Interviewer: The target is a cupin type-2 domain-containing protein from Bacillota: MAFIEPNPIQATNKADGNGTITIVKLLTPAELDGKCDMYAKVIIPPLCSIGVHEHHGNTETYHILSGTALYNDNGQEVTIGAGTTTFCPDGEKHGIANPSKTEDLVFMALIIKK

The starting nanobody, numbered sequentially along its chain, is: DVQLVESGGGLVQAGGSLRLSCAASGFTLGPSSDYWGRQAPGKGREWVSGISDDSEIIAYASSVKGRFTISRDNAKNTLYLQMNNLKPEDTALYYCAKFIDGPVPKTYWGQGTQVTVSS

Co-folded model of the target and the binder:
């Protein structure tokens, strides 16, 4: 049995996105066990974003916990809210932005290795 | 609802400058923010810069930081993007967007204005 201490990190202009975000890594490489690259809670402050990026050898899922997101699915943009789950397959592109001036966008991110 | 019309695009040599405008018309309710995005030839859309309706929160993509300046003129209901020291990789269709918060948040999109930077 183990309790894992969250590891918050700051990322500025992640994937050429806007501003600085917080990635709270919930598992270390040991617990990820070569199966996943990341399991994290991501906090995107007002008007910040993760730029559009391509996945190579892995997939990524976001699950929106709170706030509103402008989600970019292979160059097509859609507005999504809490409770929405997105899935970016290996070889495809996605990005996510917080369009609000007042509320954080908070979501879970899971990167599964191929 | 809200309509957004971009202007100010064109052909410019590398190192040059352009100023884009986005005129908004229509009535909006609640807090809002504005964005510039771009779509390079054969590529998907990407975010460039955003600004809150009171201009207190401003953000830039790293590729344009220090070269581009977003601003707004609330009396004219117009959003601007001053682009300096332009590079060939800045070539894209530039579009504006307006996000309006409320019980049902909405995003409105412009059609875009072409910027071409020759080397």
């Amino acid at each position: 049995m183990a309790f894992i201490e969250p590891n918050p990190i700051q990322a500025t202009n992640k994937a050429d996105g806007n501003g600085t975000i917080t990635i709270v890594k919930l598992l270390t490489p040991a617990e990820l066990d070569g199966k996943c690259d990341m399991y994290a809670k991501v906090i995107i402050p007002p008007l910040c974003s993760i730029g559009v990026h391509e996945h190579h050898g892995n997939t990524e899922t976001y699950h929106i916990l709170s706030g509103t997101a402008l989600y970019n699915d292979n160059g097509q943009e859609v507005t999504i809210g809490a409770g929405t789950t997105t899935f970016c397959p290996d070889g495809e592109k996605h990005g996510i932005a917080n369009p609000s001036k007042t509320e954080d966008l908070v979501f879970m991110a899971l990167i599964i290795k191929k | 609802d809200v309509q957004l019309v971009e202007s100010g695009g064109g052909l410019v040599q590398a190192g040059g400058s352009l100023r884009l405008s986005c005129a908004a018309s229509g009535f909006t309710l609640g807090p809002s923010s504005d964005y510039w995005g771009r779509q390079a030839p054969g590529k998907g859309r990407e975010w460039v810069s955003g600004i809150s309706d009171d201009s207190e929160i401003i953000a830039y993509a790293s590729s344009v930081k220090g070269r581009f300046t977003i601003s707004r003129d609330n009396a004219k209901n117009t959003l601007y993007l001053q682009m300096n020291n332009l590079k060939p990789e800045d070539t894209a269709l530039y579009y504006c967007a307006k996000f309006i918060d409320g019980p049902v948040p909405k995003t409105y999109w412009g059609q875009g204005t072409q910027v071409t930077v020759s080397s």

Designer: All structures and binding effects here are computed, not measured.

Interviewer: The first round changes binder Phe99 to Tyr in CDR3, where it rests against target Thr68, Pro99 and Ser100. Would ordering it give me a better binder?

Designer: No, an equivalent one is predicted, so Phe stays. Tyr keeps target Pro99 and Ser100 but loses Thr68, and its hydroxyl seems to add nothing.

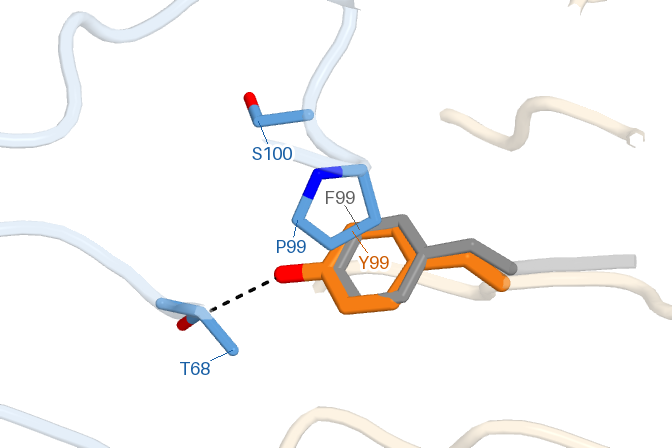
Phe99 to Tyr, with the old side chain gray, the new one orange, and target Thr68, Pro99 and Ser100 blue. The close-ups each come from a single predicted structure, whose polar contacts are dashed; the text counts only contacts that most of the models share.

Interviewer: Now pair Phe99 to Tyr with Ser52 to Asp, at a CDR2 position touching target Lys101. Is that stronger, weaker or unchanged?

Designer: Weaker in the prediction, with no reliable pose, so both are dropped. Tyr alone is neutral, which points to Asp52. A nearby lysine evidently doesn't guarantee that an acid fits.

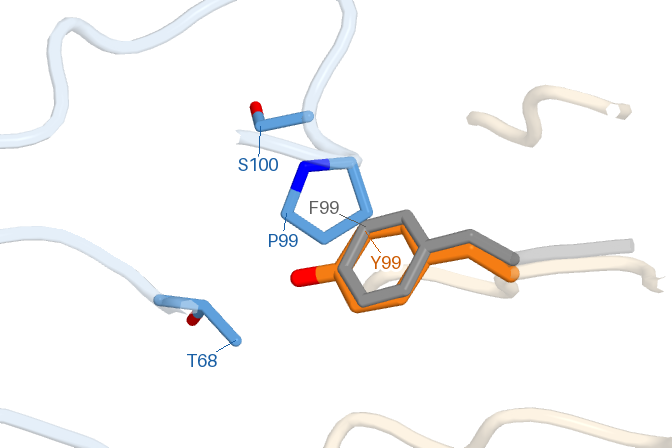
Phe99 to Tyr beside target Thr68, Pro99 and Ser100.

Interviewer: In CDR2, Ile51 grazes target Leu47, and Ser52 meets target Lys101. Explain what Ile51 to Tyr with Ser52 to Tyr does.

Designer: It greatly impairs predicted binding, and no dependable pose emerges. Two large rings may crowd the loop, though I can't separate their effects.

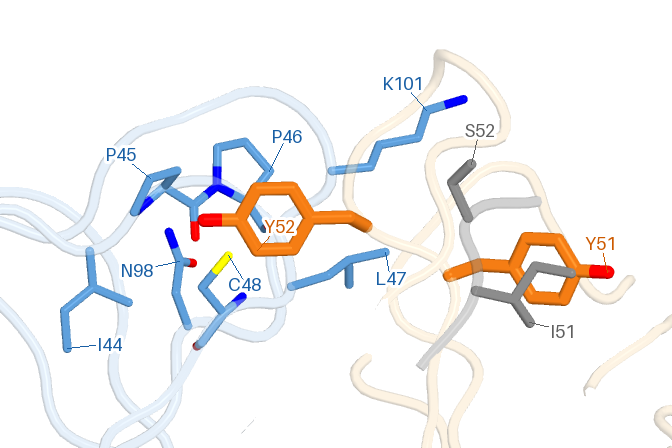
Ile51 to Tyr and Ser52 to Tyr, laid onto the earlier pose near target Pro46, Leu47 and Lys101.

Interviewer: Ser32 in CDR1 only brushes target Lys101. With Ser32 to Lys, plus Ile51 to Leu beside target Leu47, would binding suffer?

Designer: Yes, it is expected to suffer badly, and the binder's placement is uncertain. The lysines might repel, or Leu might disturb CDR2. The starting design stands.

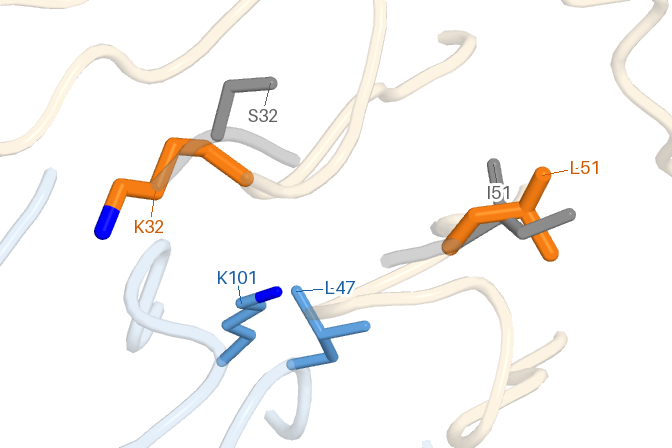
Ser32 to Lys and Ile51 to Leu, laid onto the earlier pose with target Leu47 and Lys101.

Interviewer: Asp101 in CDR3 hardly reaches target Ser100 and Thr102. How should Asp101 to Glu rank against the best design so far?

Designer: Above it in predicted binding, so it carries forward. Glu lies against target Ser100 and hydrogen bonds to Ser100, Thr102 and the backbone of Lys101. The extra methylene probably brings the same charge within reach of that loop.

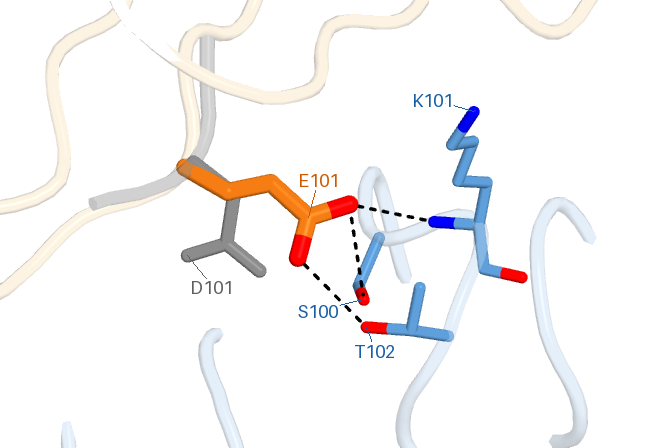
Asp101 to Glu with target Ser100, Lys101 and Thr102.

Interviewer: What's the verdict on Ser55 to Gly, at a CDR2 position with no lasting target contact?

Designer: Neutral, with predicted binding about unchanged. Gly makes no lasting contact either, which may be why. Ser stays.

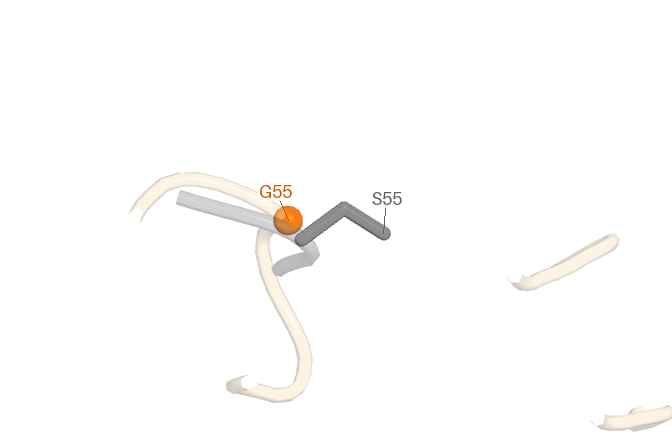
Ser55 to Gly, with no target residue close enough to draw.

Interviewer: Pro31 in CDR1 skims target Lys101. Would Pro31 to Asp, with Phe99 to Tyr beside target Pro99, give me a better binder?

Designer: No, a far worse one is predicted, and neither mutation is kept. Without a trustworthy pose, contacts can't explain it.

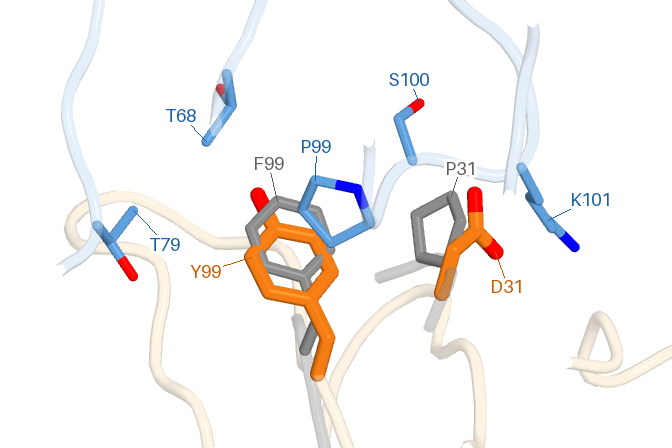
Pro31 to Asp and Phe99 to Tyr with target Thr68, Pro99, Ser100 and Lys101.

Interviewer: Just beyond binder Pro31, Ser33 hydrogen bonds to the backbone of target Pro99. Sort Pro31 to Gln with Ser33 to Trp: stronger, weaker or no change?

Designer: Much weaker, as modelled, with no convincing pose, so the pair is discarded. Trp may be too bulky where a small hydroxyl meets the backbone, but Gln could contribute.

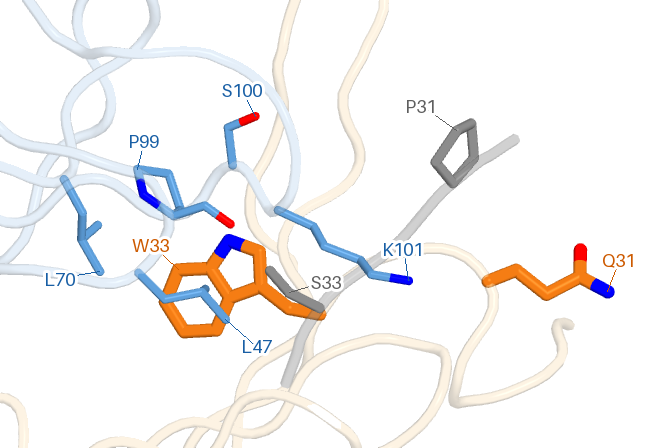
Pro31 to Gln and Ser33 to Trp near target Leu47, Leu70, Pro99 and Lys101.

Interviewer: Leu29 in CDR1 has no stable target contact, while Ile57 in CDR2 leans on target Leu47 and Lys101. What do Leu29 to Asp and Ile57 to Leu do together?

Designer: They enhance predicted binding, and both are kept. Asp29 gains no partner and Leu57 touches the same residues, so the contacts don't reveal which helps or why.

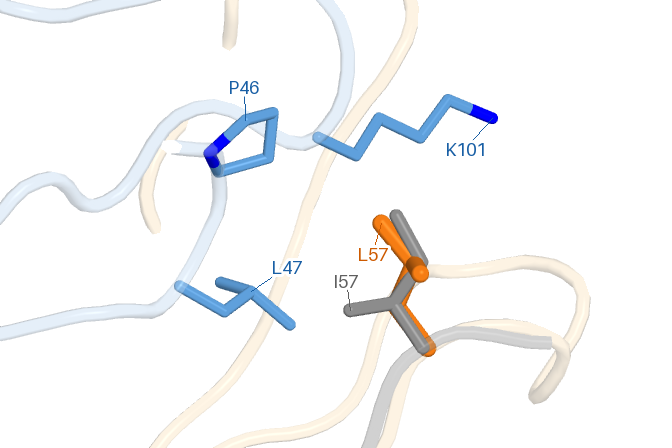
Ile57 to Leu with target Pro46, Leu47 and Lys101.

Interviewer: This round combines Pro31 to Asp, on the fringe of target Lys101, with Lys106 to Glu, at a CDR3 position lacking steady contact. Would binding suffer?

Designer: No, it is predicted to improve, and both carry forward. Asp31 forms a salt bridge with target Lys101, while Glu106 stays unengaged. Binder Arg45 gains a salt bridge and Trp109 a hydrogen bond to target Glu77, and binder Pro105 meets target Thr68. The new charge pairs may help, but Asp31 fares badly in its earlier pairing, so context seems to matter.

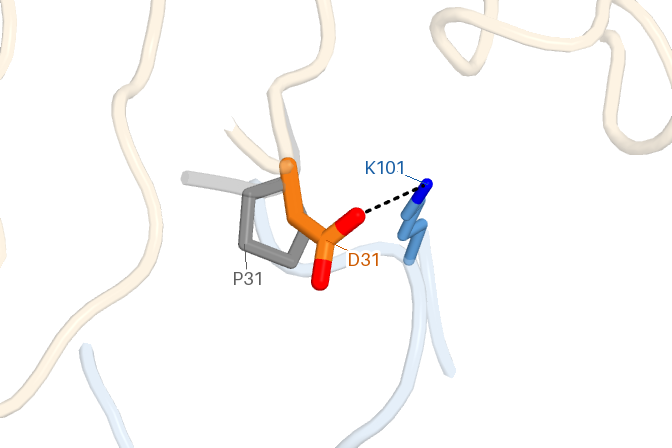
Pro31 to Asp beside target Lys101.

Interviewer: Ile58 in CDR2 lightly touches target Leu47. Where does Ile58 to Thr rank when combined with Phe99 to Tyr?

Designer: Level with the best design so far in predicted binding, so neither is adopted. Thr58 has no stable contact. Tyr99 keeps Phe's neighbours and hydrogen bonds to target Thr68, perhaps merely replacing a bond to water.

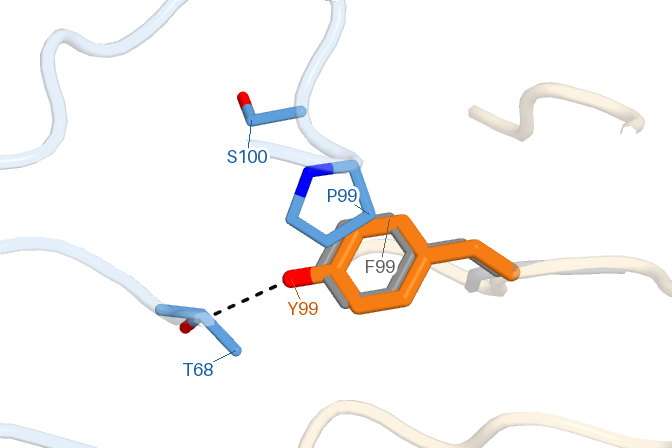
Phe99 to Tyr among target Thr68, Pro99 and Ser100.

Interviewer: What's the verdict on Ser32 to Glu alone, given the serine's glancing contact with target Lys101?

Designer: Very unfavourable, with far weaker predicted binding. Glu still only grazes that lysine, and binder Pro105 loses target Thr68. Since the pair containing Lys32 also fares badly, size may matter more than charge. Ser stays.

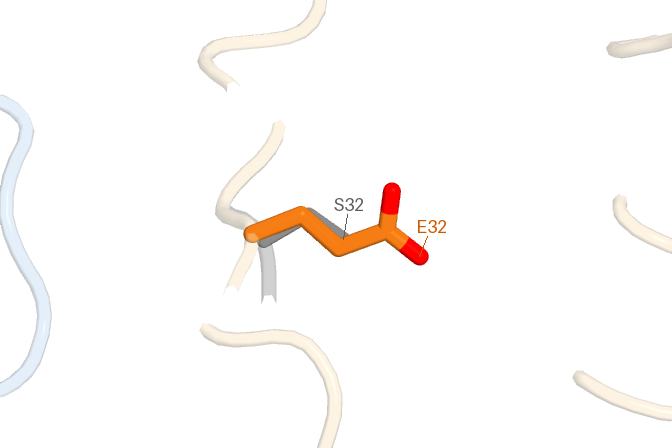
Ser32 to Glu, with no target residue near enough to draw.

Interviewer: Would combining Ser55 to Gly, off the interface, with Phe99 to Tyr, against target Thr68, Pro99 and Ser100, give me a better binder?

Designer: No, an equivalent one is expected, so nothing changes. Gly55 finds no partner, and Tyr99 again hydrogen bonds to target Thr68 without apparent benefit.

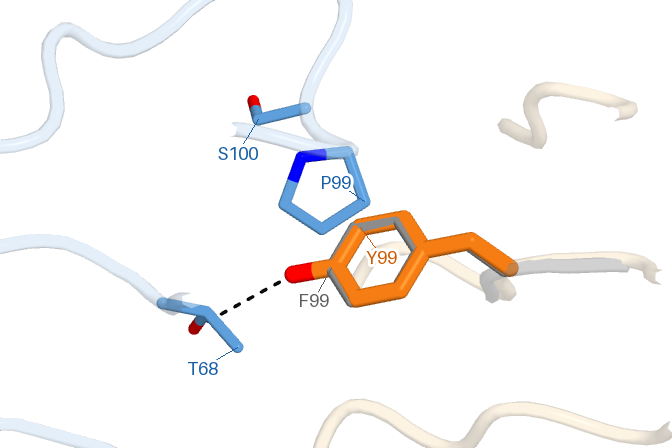
Phe99 to Tyr with target Thr68, Pro99 and Ser100.

Interviewer: In CDR3, Phe99 and Pro105 both touch target Thr68. Is Phe99 to Tyr with Pro105 to Tyr stronger, weaker or unchanged?

Designer: Weaker, as computed, and it is dropped. Tyr99 bonds to target Thr68, while Tyr105 spreads over target Thr68, Thr79, Ile80 and Gly81, hydrogen bonding to the glycine's backbone. Binder Ser62 settles against target Asp16, but binder Arg45 loses its salt bridge to target Glu77. As Tyr99 is neutral in several rounds, I suspect Tyr105, perhaps through losing proline's rigidity.

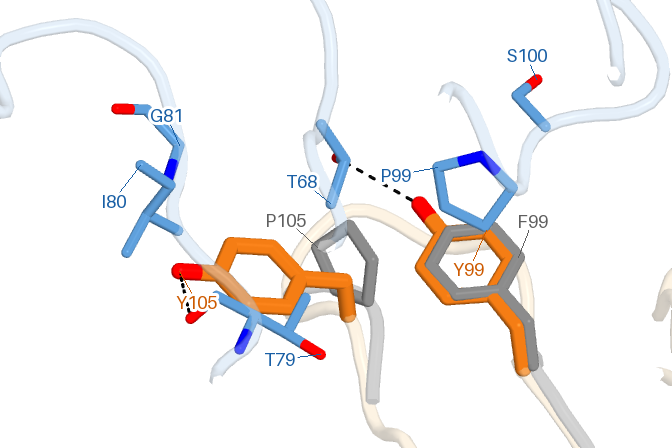
Phe99 to Tyr and Pro105 to Tyr with target Thr68, Thr79, Ile80, Gly81 and Pro99.

Interviewer: Binder Ser32 brushes target Lys101, and binder Glu101 bonds to that same loop. Explain the effect of Ser32 to Gln with Glu101 to Arg.

Designer: It severely impairs predicted binding, so neither stays. The binder sits differently, with Gln32 unengaged and Arg101 forming a salt bridge to target Glu77. Losing the loop's hydrogen bonds and enlarging Ser32 could both hurt.

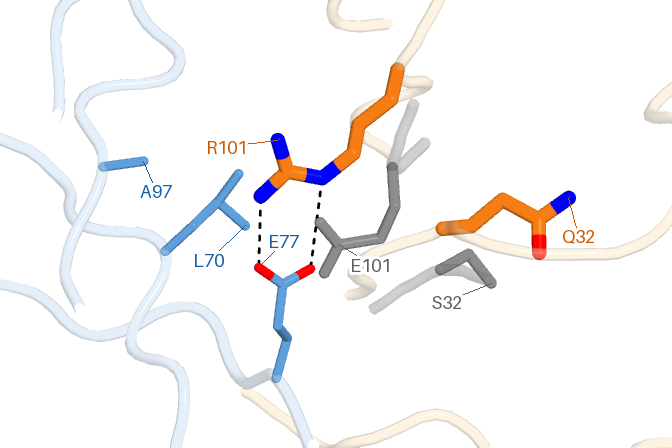
Glu101 to Arg and Ser32 to Gln, with the old binder laid onto the new pose near target Leu70, Glu77 and Ala97.

Interviewer: Binder Asp31 has its salt bridge to target Lys101, and Gly50 in CDR2 scarcely meets target Leu47. Would binding suffer with Asp31 to Ile and Gly50 to Phe?

Designer: No, predicted binding improves, and both are kept. Ile31 touches the lysine without the salt bridge. Phe50 nestles among target Asn18, Leu47, Leu70 and Ala97. Binder Trp47 gains contact with target Leu70, Asn72 and Glu77, while binder Ala59 loses target Leu47. The ring plausibly fills a largely hydrophobic gap, though neither mutation is tested alone.

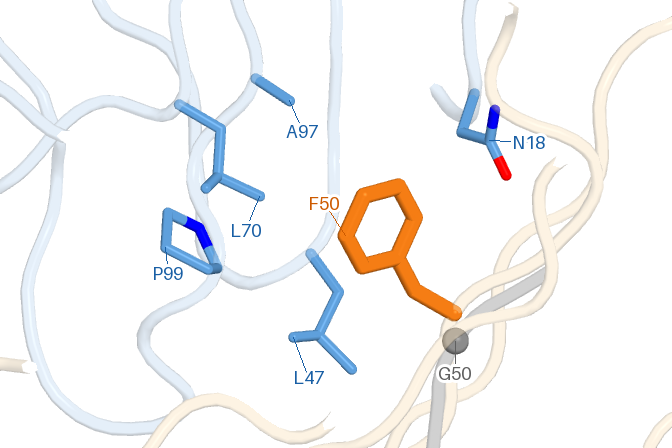
Gly50 to Phe with target Asn18, Leu47, Leu70 and Ala97.

Interviewer: Binder Ser52 touches target Lys101, and binder Glu101 bonds along target Ser100 to Thr102. How should Ser52 to Leu with Glu101 to Thr rank?

Designer: Far below the best design so far in predicted binding, with no credible pose. Thr may be too short, as Asp seems to be, and Leu may crowd a site suited to serine.

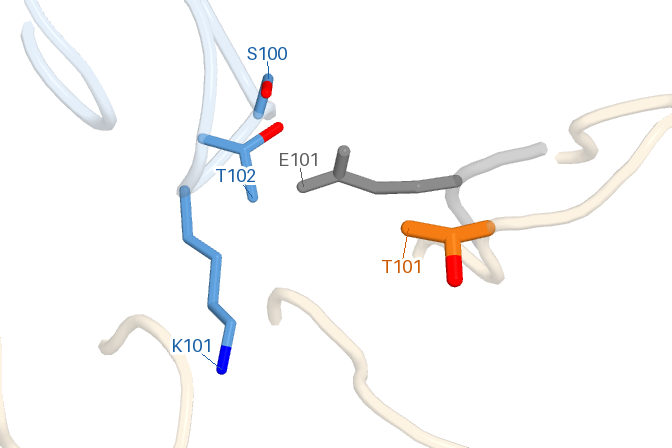
Glu101 to Thr, laid onto the earlier pose with target Ser100, Lys101 and Thr102.

Interviewer: What's the verdict on Ser32 to Gln, near target Lys101, with Phe50 to Ile, replacing the ring against target Asn18, Leu47, Leu70 and Ala97?

Designer: Unfavourable, with much weaker predicted binding, so both are rejected. Gln32 has no lasting contact, Ile50 reaches only target Leu47, and binder Trp47 trades target Leu70 and Asn72 for Asn18. Ile probably underfills the gap, but replacing Ser32 might be enough to explain the loss.

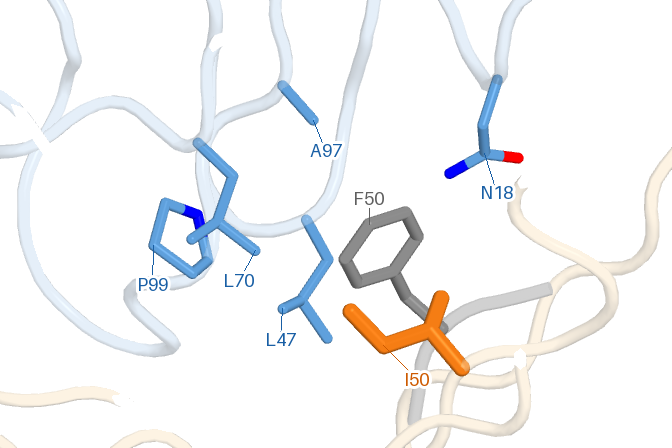
Phe50 to Ile with target Asn18, Leu47, Leu70 and Ala97.

Interviewer: Which design is best overall?

Designer: The one carrying Leu29 to Asp, Pro31 to Ile, Gly50 to Phe, Ile57 to Leu, Asp101 to Glu and Lys106 to Glu. It has a confidently modelled interface and is predicted to bind far better than the start: DVQLVESGGGLVQAGGSLRLSCAASGFTDGISSDYWGRQAPGKGREWVSFISDDSELIAYASSVKGRFTISRDNAKNTLYLQMNNLKPEDTALYYCAKFIEGPVPETYWGQGTQVTVSS

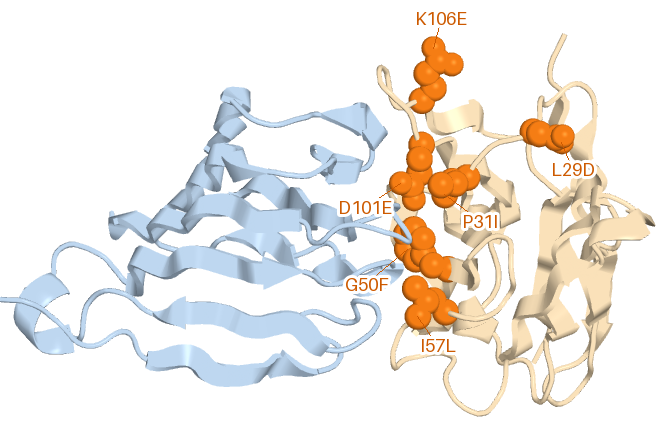
The final complex, with the target pale blue, the binder pale orange and the changed side chains as orange spheres.

Interviewer: What does this target want from a binder?

Designer: The predictions favour aromatic side chains, binder Trp47 and Phe50, over target Leu70 and Ala97. Along the target's loop from Pro99 to Thr102, they favour the reach of binder Glu101, the only gain traced to a single mutation, and accept Phe or Tyr at binder position 99. Binder Ser33 bonds to that loop's backbone, while target Lys101 is met by the binder's acidic Asp53 and Asp54 and nonpolar Ile31 and Leu57.

The framework also carries the modelled interface, although no round probes it. Binder Arg45, Tyr95 and Trp109 engage target Glu77, and binder Ser62 and Ser63 hydrogen bond to target Asp16.

The predictions argue against enlarging binder Ser32 and, from paired mutations only, against replacing Ser33, Ile51, Ser52 or Pro105. They favour keeping those serines small, even where a nearby lysine invites a charge pair. Extra contacts do not always improve predicted binding.